Researcher: The target is a sugar metabolism transcriptional regulator from Pseudomonadota, possibly just one domain of it: MILSELTGYLAEHGRVALKDLSYRFDASPDALRGMLATLERKGRIRRVEGGAACAATCSKCDPDAMETYEWLGQARPDADPSP

The starting design is an antibody Fv, numbered sequentially along each chain: VH: QVQLVQSGAEVKKPGSSVKVSCKASGYNVTDDFMHWVRQAPGQGLEWIGYILPFIRFPEYNQKFKDKATITADESTNTAYMELSSLRSEDTAVYYCARFRGDEGYWGQGTLVTVSS VL: DIQMTQSPSTLSASVGDRVTITCSASSSVYRLHWYQQKPGKAPKLLIYTASNLASGVPARFSGSGSGTEFTLTISSLQPDDFATYYCHQRDGTSSTFGQGTKVEVK

The two are predicted to dock like this:
Amino acid sequence: MILSELTGYLAEHGRVALKDLSYRFDASPDALRGMLATLERKGRIRRVEGGAACAATCSKCDPDAMETYEWLGQARPDADPSP
Amino acid sequence: QVQLVQSGAEVKKPGSSVKVSCKASGYNVTDDFMHWVRQAPGQGLEWIGYILPFIRFPEYNQKFKDKATITADESTNTAYMELSSLRSEDTAVYYCARFRGDEGYWGQGTLVTVSS
Amino acid sequence: DIQMTQSPSTLSASVGDRVTITCSASSSVYRLHWYQQKPGKAPKLLIYTASNLASGVPARFSGSGSGTEFTLTISSLQPDDFATYYCHQRDGTSSTFGQGTKVEVK
Repeated sequence: MILSELTGYLAEHGRVALKDLSYRFDASPDALRGMLATLERKGRIRRVEGGAACAATCSKCDPDAMETYEWLGQARPDADPSP
Repeated sequence: QVQLVQSGAEVKKPGSSVKVSCKASGYNVTDDFMHWVRQAPGQGLEWIGYILPFIRFPEYNQKFKDKATITADESTNTAYMELSSLRSEDTAVYYCARFRGDEGYWGQGTLVTVSS
Repeated sequence: DIQMTQSPSTLSASVGDRVTITCSASSSVYRLHWYQQKPGKAPKLLIYTASNLASGVPARFSGSGSGTEFTLTISSLQPDDFATYYCHQRDGTSSTFGQGTKVEVK
């Protein structure tokens, strides 16, 4: 149940920060990494390097906010032929 | 409907251990987090930890990481919490709970009394 | 970890009173929940994510607030509402309850 909800959310949003997933699913970053590792092994997602550079003067950098996952899931071809 | 049914009350001696069970019905125990919370007599609620059973991933409140061991058994649809090296301060009602978003399912509680 | 402080610790009230309970967090909280607990019973969810009424909970209960300050309000206290109330934060791995507010008969 939670794994399918996570999968659907990632498929809908494409690229999501770990912190946003933690808030959405009320789960620790480490628990989410466990679930995301399962999806990664299945080729459904990949971890991307933290995208935003945190300025050296930023005192509020959160490493979990920098950790991002991208949806790679297999899109089924549309079943309906185009006219 | 979701139900969580816990094992019965226990009376234990200091230094021993206890294993509390929490049998789920209405869903599979592997589907979501299972939390454990305790409440000492006349006191507030205290979060112990959780398990996400399909990845066998427990996390603990730092206070309890050397006291509690949380596990689950998919074949019996049951979560467990074992408390070791019991002391009188561990006397409490122990709850299992499934709470995420708008969910608030709790077991009935298991009183563990530690006395000589 | 995020510390949760409830006020008041005990509140004496009569049926029909408007009851207000506050919860202060040591740092910003998104997932703030309110629970009701009666003696010998498990807690019951009232409000989730600060302001959303849980299924089956009477409309006289409401929640408000954001950031570090949150309020539970009972608009007209009923006999069934004499209980202890807890706020609860679930942001990430850290899960913390307030110390509780006991609502007693005046």

How does it sit?

Modeller: Heavy-chain loops cover the target's Ile2, Leu3, Ala31, Gly34 and Met35, and make polar contacts with its Glu5 and Ser28. Light-chain loops meet the target's Tyr23, Arg24, Asp26 and Ser28. All structures and outcomes here are computed, not measured in a lab.

Researcher: In the first trial, is predicted binding gained or reduced with heavy-chain p.Phe57Leu?

Modeller: Reduced. The phenylalanine in CDR-H2 rests against the target's Asp30 and Ala31, whereas the leucine variant cannot be placed reliably. A flat ring may suit that helix surface better than a branched chain, so phenylalanine stays.

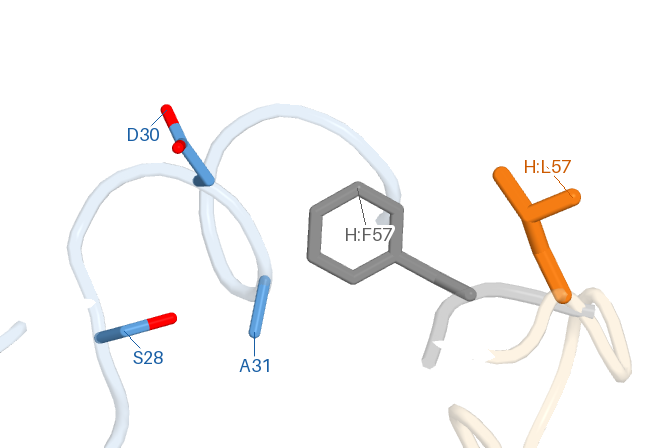
Heavy-chain p.Phe57Leu near Ser28, Asp30 and Ala31, with the old side chain gray, the new one orange and target residues blue. Only one of the repeated predictions is pictured each time, with dashes for its possible hydrogen bonds; only those that persist from model to model count as bonds in the text.

Researcher: Could light-chain p.Arg31Lys weaken the predicted interaction?

Modeller: Unlikely; it should strengthen it. The CDR-L1 arginine hydrogen-bonds to the backbone of the target's Tyr23 and Arg24 and lies against Asp26. Lysine keeps the Tyr23 bond and adds a salt bridge to Asp26, which may explain the gain, although heavy-chain Phe54 loses touch with the target's Met35. This becomes the working design.

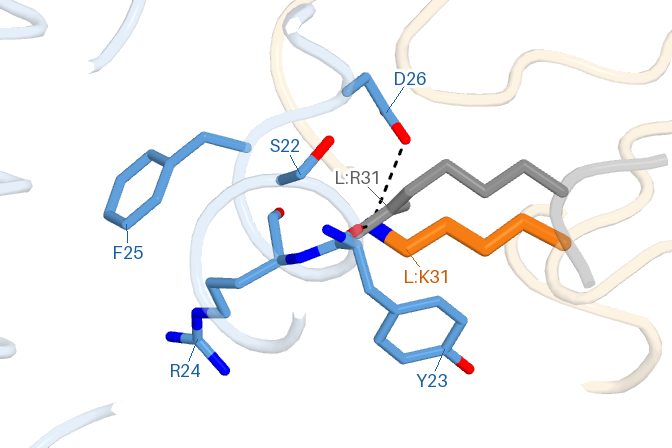
Light-chain p.Arg31Lys beside the target's Tyr23, Arg24 and Asp26.

Researcher: Characterise the predicted outcome of light-chain p.Lys31Phe.

Modeller: Severely impaired binding. The variant has no dependable pose. Phenylalanine can neither donate a hydrogen bond to the target's backbone nor pair with its Asp26, which probably accounts for the drop. Lysine stays.

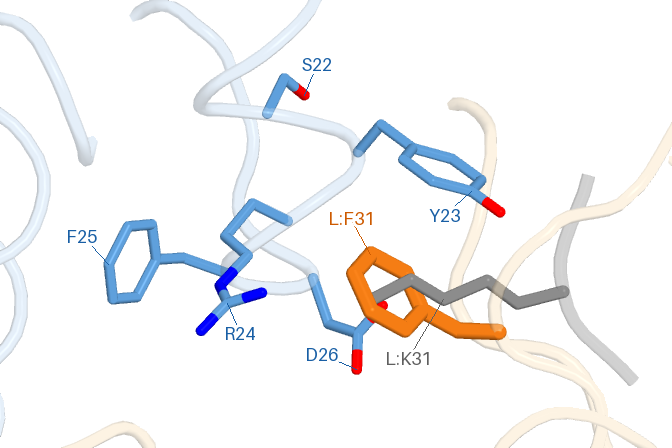
Light-chain p.Lys31Phe laid onto the earlier pose, near the target's Tyr23, Arg24 and Asp26.

Researcher: Does the heavy-chain p.Leu52Glu variant lose predicted affinity?

Modeller: Yes, a great deal. The CDR-H2 leucine leans on the target's Met35, and with glutamate the complex becomes uncertain. Burying a charge against that nonpolar surface is presumably costly. Leucine is retained.

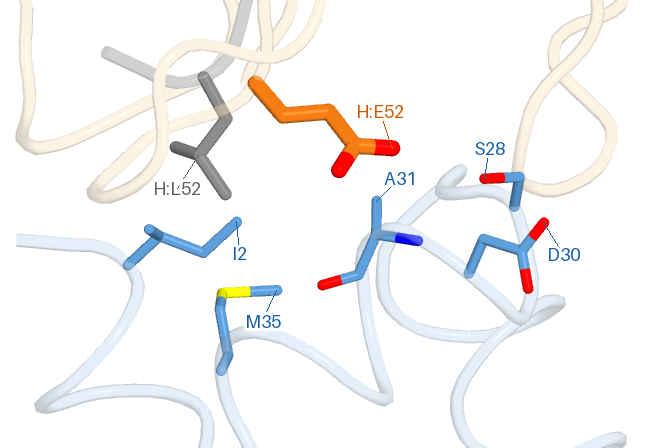
Heavy-chain p.Leu52Glu laid onto the earlier pose, near the target's Ile2, Ala31 and Met35.

Researcher: Is modelled binding gained or reduced with heavy-chain p.Arg100Asn?

Modeller: Reduced. The CDR-H3 arginine forms a salt bridge with the target's Glu5. Asparagine, short and neutral, cannot replace that pairing, a likely reason this variant has no trustworthy placement. Arginine remains.

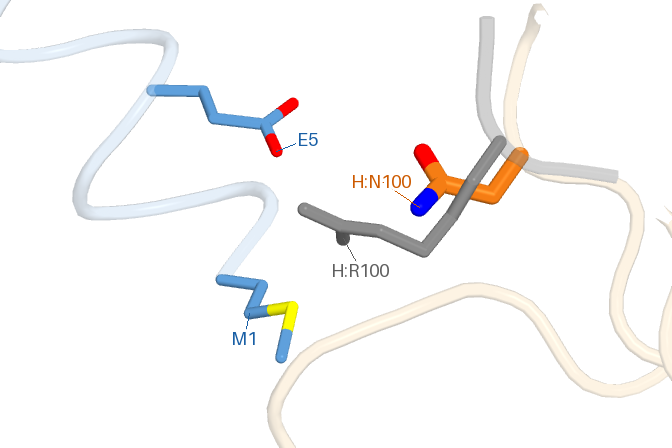
Heavy-chain p.Arg100Asn near the target's Met1 and Glu5.

Researcher: Could heavy-chain p.Phe33Leu weaken the modelled interaction?

Modeller: Unlikely; it should strengthen it. The CDR-H1 phenylalanine presses on the target's Ile2, Ala27 and Ala31, while leucine only grazes Phe25, Asp26 and Ala27. Meanwhile, light-chain Thr93 comes against the target's Ser28. Less bulk here may let the surrounding loops settle better. Leucine joins the working design.

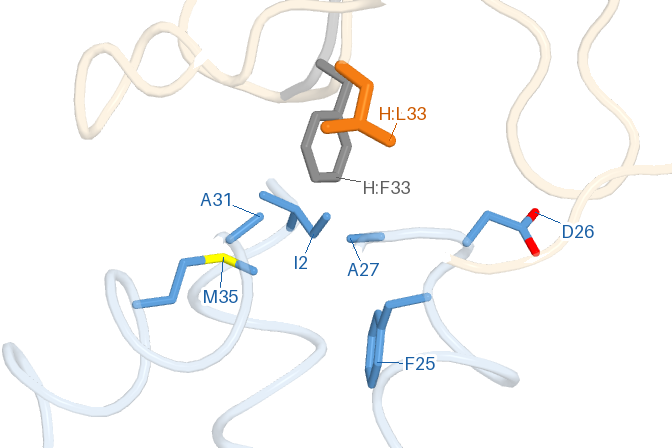
Heavy-chain p.Phe33Leu among the target's Ile2, Phe25, Asp26, Ala27 and Ala31.

Researcher: Characterise the expected outcome of heavy-chain p.Ile55Val.

Modeller: Improved binding. In the working design, this CDR-H2 isoleucine touches the target's Ala31 and Gly34. Valine meets Gly34 and Met35, and heavy-chain Leu52 now reaches Ala31. Glycine leaves the helix surface shallow, so a shorter side chain plausibly permits a closer fit. Valine is carried forward.

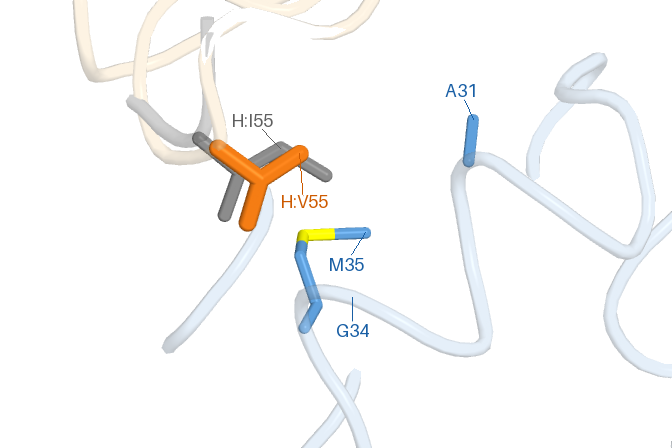
Heavy-chain p.Ile55Val against the target's Ala31, Gly34 and Met35.

Researcher: Does the heavy-chain p.Phe54Ile variant lose modelled affinity?

Modeller: No, it is predicted to gain affinity. By now this CDR-H2 phenylalanine contacts the target's Leu3, Met35 and Thr38. Isoleucine keeps Leu3 and Met35 and gives up Thr38. It may fit that nonpolar patch more snugly, though the contacts alone don't explain the gain. It enters the working design.

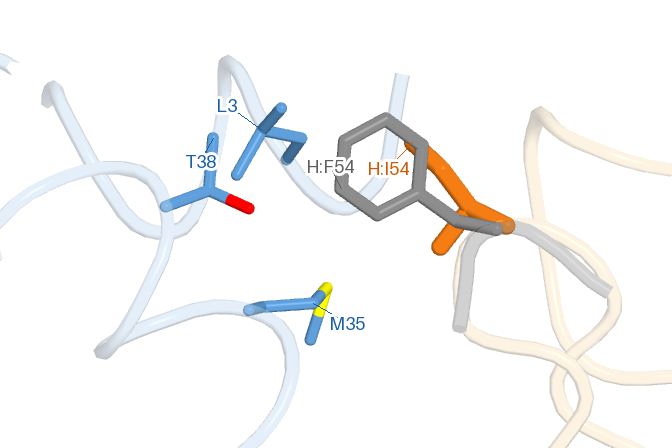
Heavy-chain p.Phe54Ile near the target's Leu3, Met35 and Thr38.

Researcher: Is predicted binding gained or reduced with light-chain p.Asp91His?

Modeller: Neither; it's about the same. Both side chains lie against the target's Tyr23, suggesting that this CDR-L3 contact doesn't depend on a negative charge. Aspartate stays.

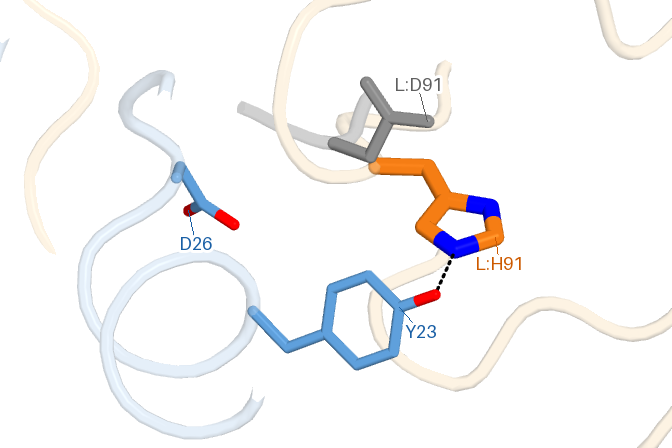
Light-chain p.Asp91His near the target's Tyr23 and Asp26.

Researcher: Could heavy-chain p.Leu33Tyr weaken the predicted interaction?

Modeller: Yes, it likely weakens it greatly. Where leucine just brushes the target, tyrosine presses on its Ile2 and Ala27 and hydrogen-bonds to the Phe25 backbone. However, light-chain Lys31 loses its bond to the target's Arg24 backbone. As with the original phenylalanine, a ring here may disturb the neighbouring fit. Leucine is kept.

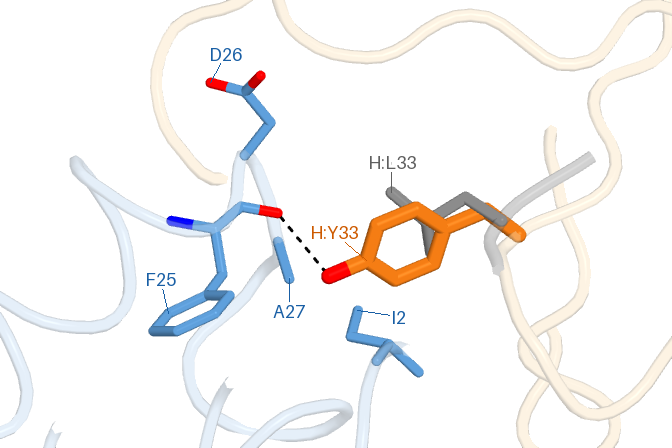
Heavy-chain p.Leu33Tyr among the target's Ile2, Phe25, Asp26 and Ala27.

Researcher: Characterise the modelled outcome of heavy-chain p.Phe57His.

Modeller: Essentially unchanged binding. Histidine preserves the contacts with the target's Asp30 and Ala31 and adds a hydrogen bond to Ser28, without evident benefit. Given leucine's earlier result, the flat ring seems to be what matters. Phenylalanine remains.

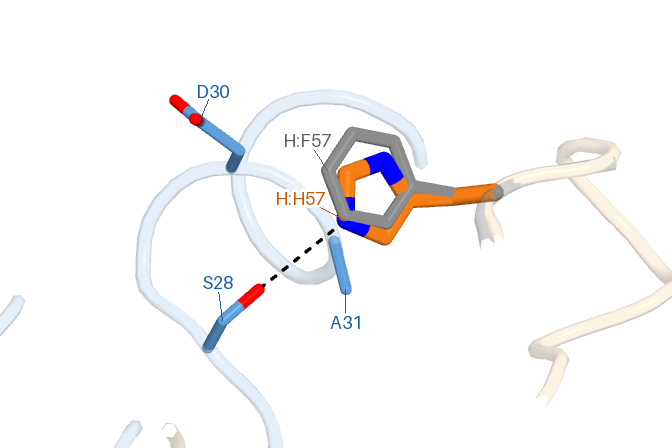
Heavy-chain p.Phe57His near the target's Ser28, Asp30 and Ala31.

Researcher: Does the light-chain p.Lys31Arg variant lose predicted affinity?

Modeller: No, it is roughly preserved. Lysine now bonds to the backbone of the target's Tyr23 and Arg24 and pairs with Asp26. Arginine misses the Arg24 bond but, unlike at the start, also forms the salt bridge. That pairing may matter more than which residue supplies it. Lysine stays.

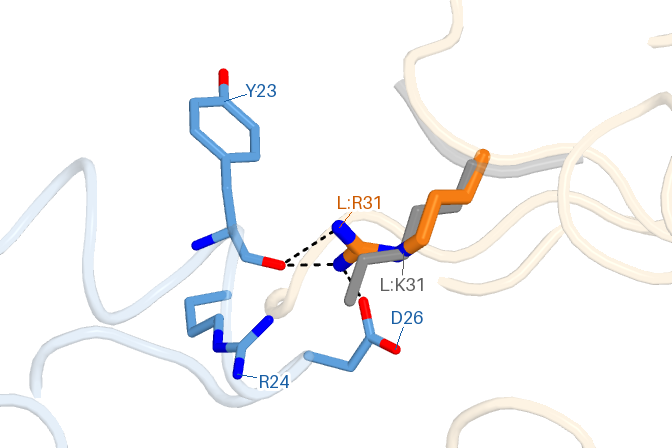
Light-chain p.Lys31Arg beside the target's Tyr23, Arg24 and Asp26.

Researcher: Is expected binding gained or reduced with heavy-chain p.Leu52Phe?

Modeller: Sharply reduced. Leucine nestles among the target's Ile2, Ala31 and Met35. Phenylalanine loses Ala31, and heavy-chain Ile54 parts from the target's Leu3 and Met35. The ring is probably too bulky, so size appears to count here as well as hydrophobicity. Leucine is retained.

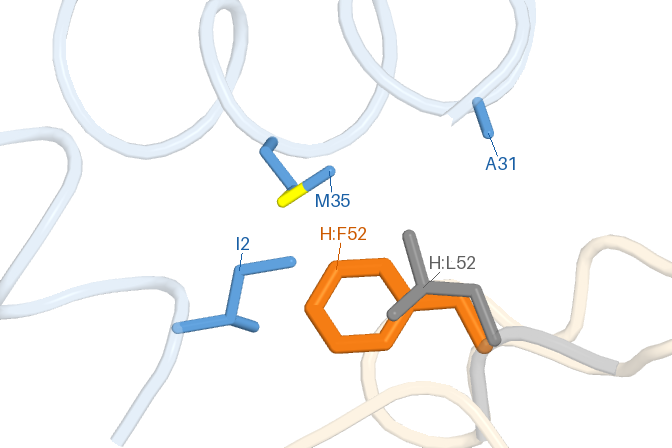
Heavy-chain p.Leu52Phe among the target's Ile2, Ala31 and Met35.

Researcher: Could light-chain p.Arg90Leu weaken the modelled interaction?

Modeller: Unlikely; it should stay similar. The CDR-L3 arginine's salt bridge to the target's Asp26 disappears, but leucine still touches that residue, and heavy-chain Arg100 gains contact with the target's Ile2. Perhaps light-chain Lys31 already balances the aspartate's charge. The substitution is not adopted.

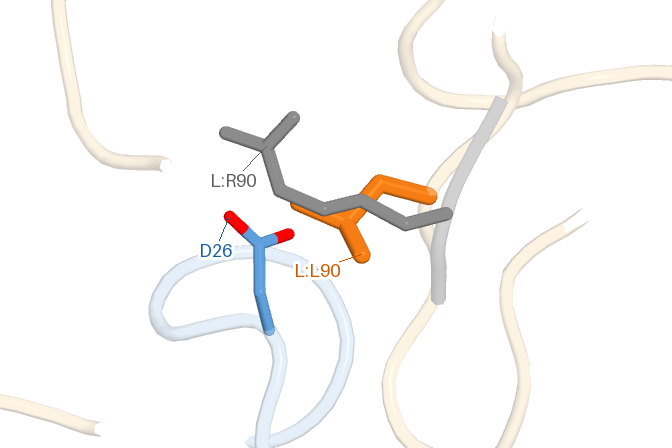
Light-chain p.Arg90Leu beside the target's Asp26.

Researcher: Characterise the predicted outcome of light-chain p.Arg90Tyr.

Modeller: Binding is about unchanged. Tyrosine stays against the target's Asp26, trading the salt bridge for a hydrogen bond to its backbone. Again the charge looks dispensable, and the working design keeps arginine.

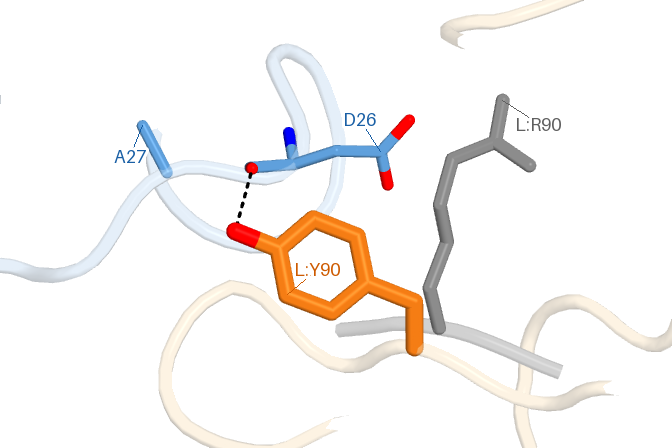
Light-chain p.Arg90Tyr near the target's Asp26 and Ala27.

Researcher: Which design comes out best overall?

Modeller: The one with heavy-chain p.Phe33Leu + p.Phe54Ile + p.Ile55Val and light-chain p.Arg31Lys. Its interface is confidently modelled, and it is predicted to bind far better than the start: VH: QVQLVQSGAEVKKPGSSVKVSCKASGYNVTDDLMHWVRQAPGQGLEWIGYILPIVRFPEYNQKFKDKATITADESTNTAYMELSSLRSEDTAVYYCARFRGDEGYWGQGTLVTVSS VL: DIQMTQSPSTLSASVGDRVTITCSASSSVYKLHWYQQKPGKAPKLLIYTASNLASGVPARFSGSGSGTEFTLTISSLQPDDFATYYCHQRDGTSSTFGQGTKVEVK

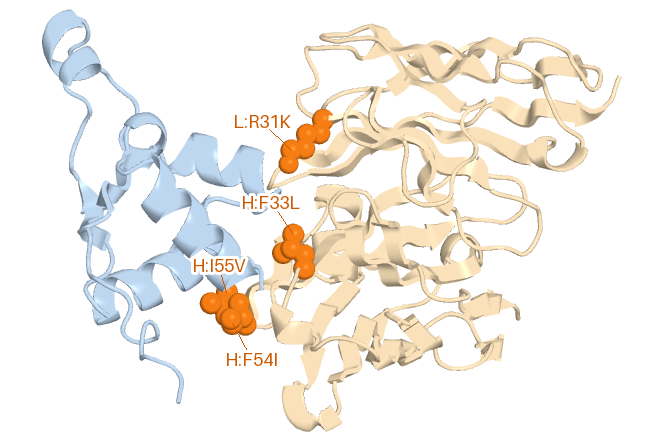
The whole final complex, with the target pale blue, the binder pale orange and side chains that differ from the start as orange spheres.

Researcher: What does this target want from a binder?

Modeller: The predictions favor modest aliphatic side chains over the target's Ile2, Leu3, Ala31, Gly34 and Met35: heavy-chain Leu52, Ile54 and Val55, with Leu33 nearby making little contact. They also favor a flat ring at heavy-chain 57, against the target's Asp30 and Ala31.

Positive charges are preferred at heavy-chain 100, facing the target's Glu5, and light-chain 31, facing its Asp26 and nearby backbone. Heavy-chain Asp31, Tyr50 and Glu59 and light-chain Tyr30 also contact the target but are untested, while light-chain 90 and 91 tolerate the changes tried.

On these predictions, avoid aromatic bulk at heavy-chain 33 and 52, a negative charge at heavy-chain 52, and removing the positive charge from heavy-chain 100 or light-chain 31.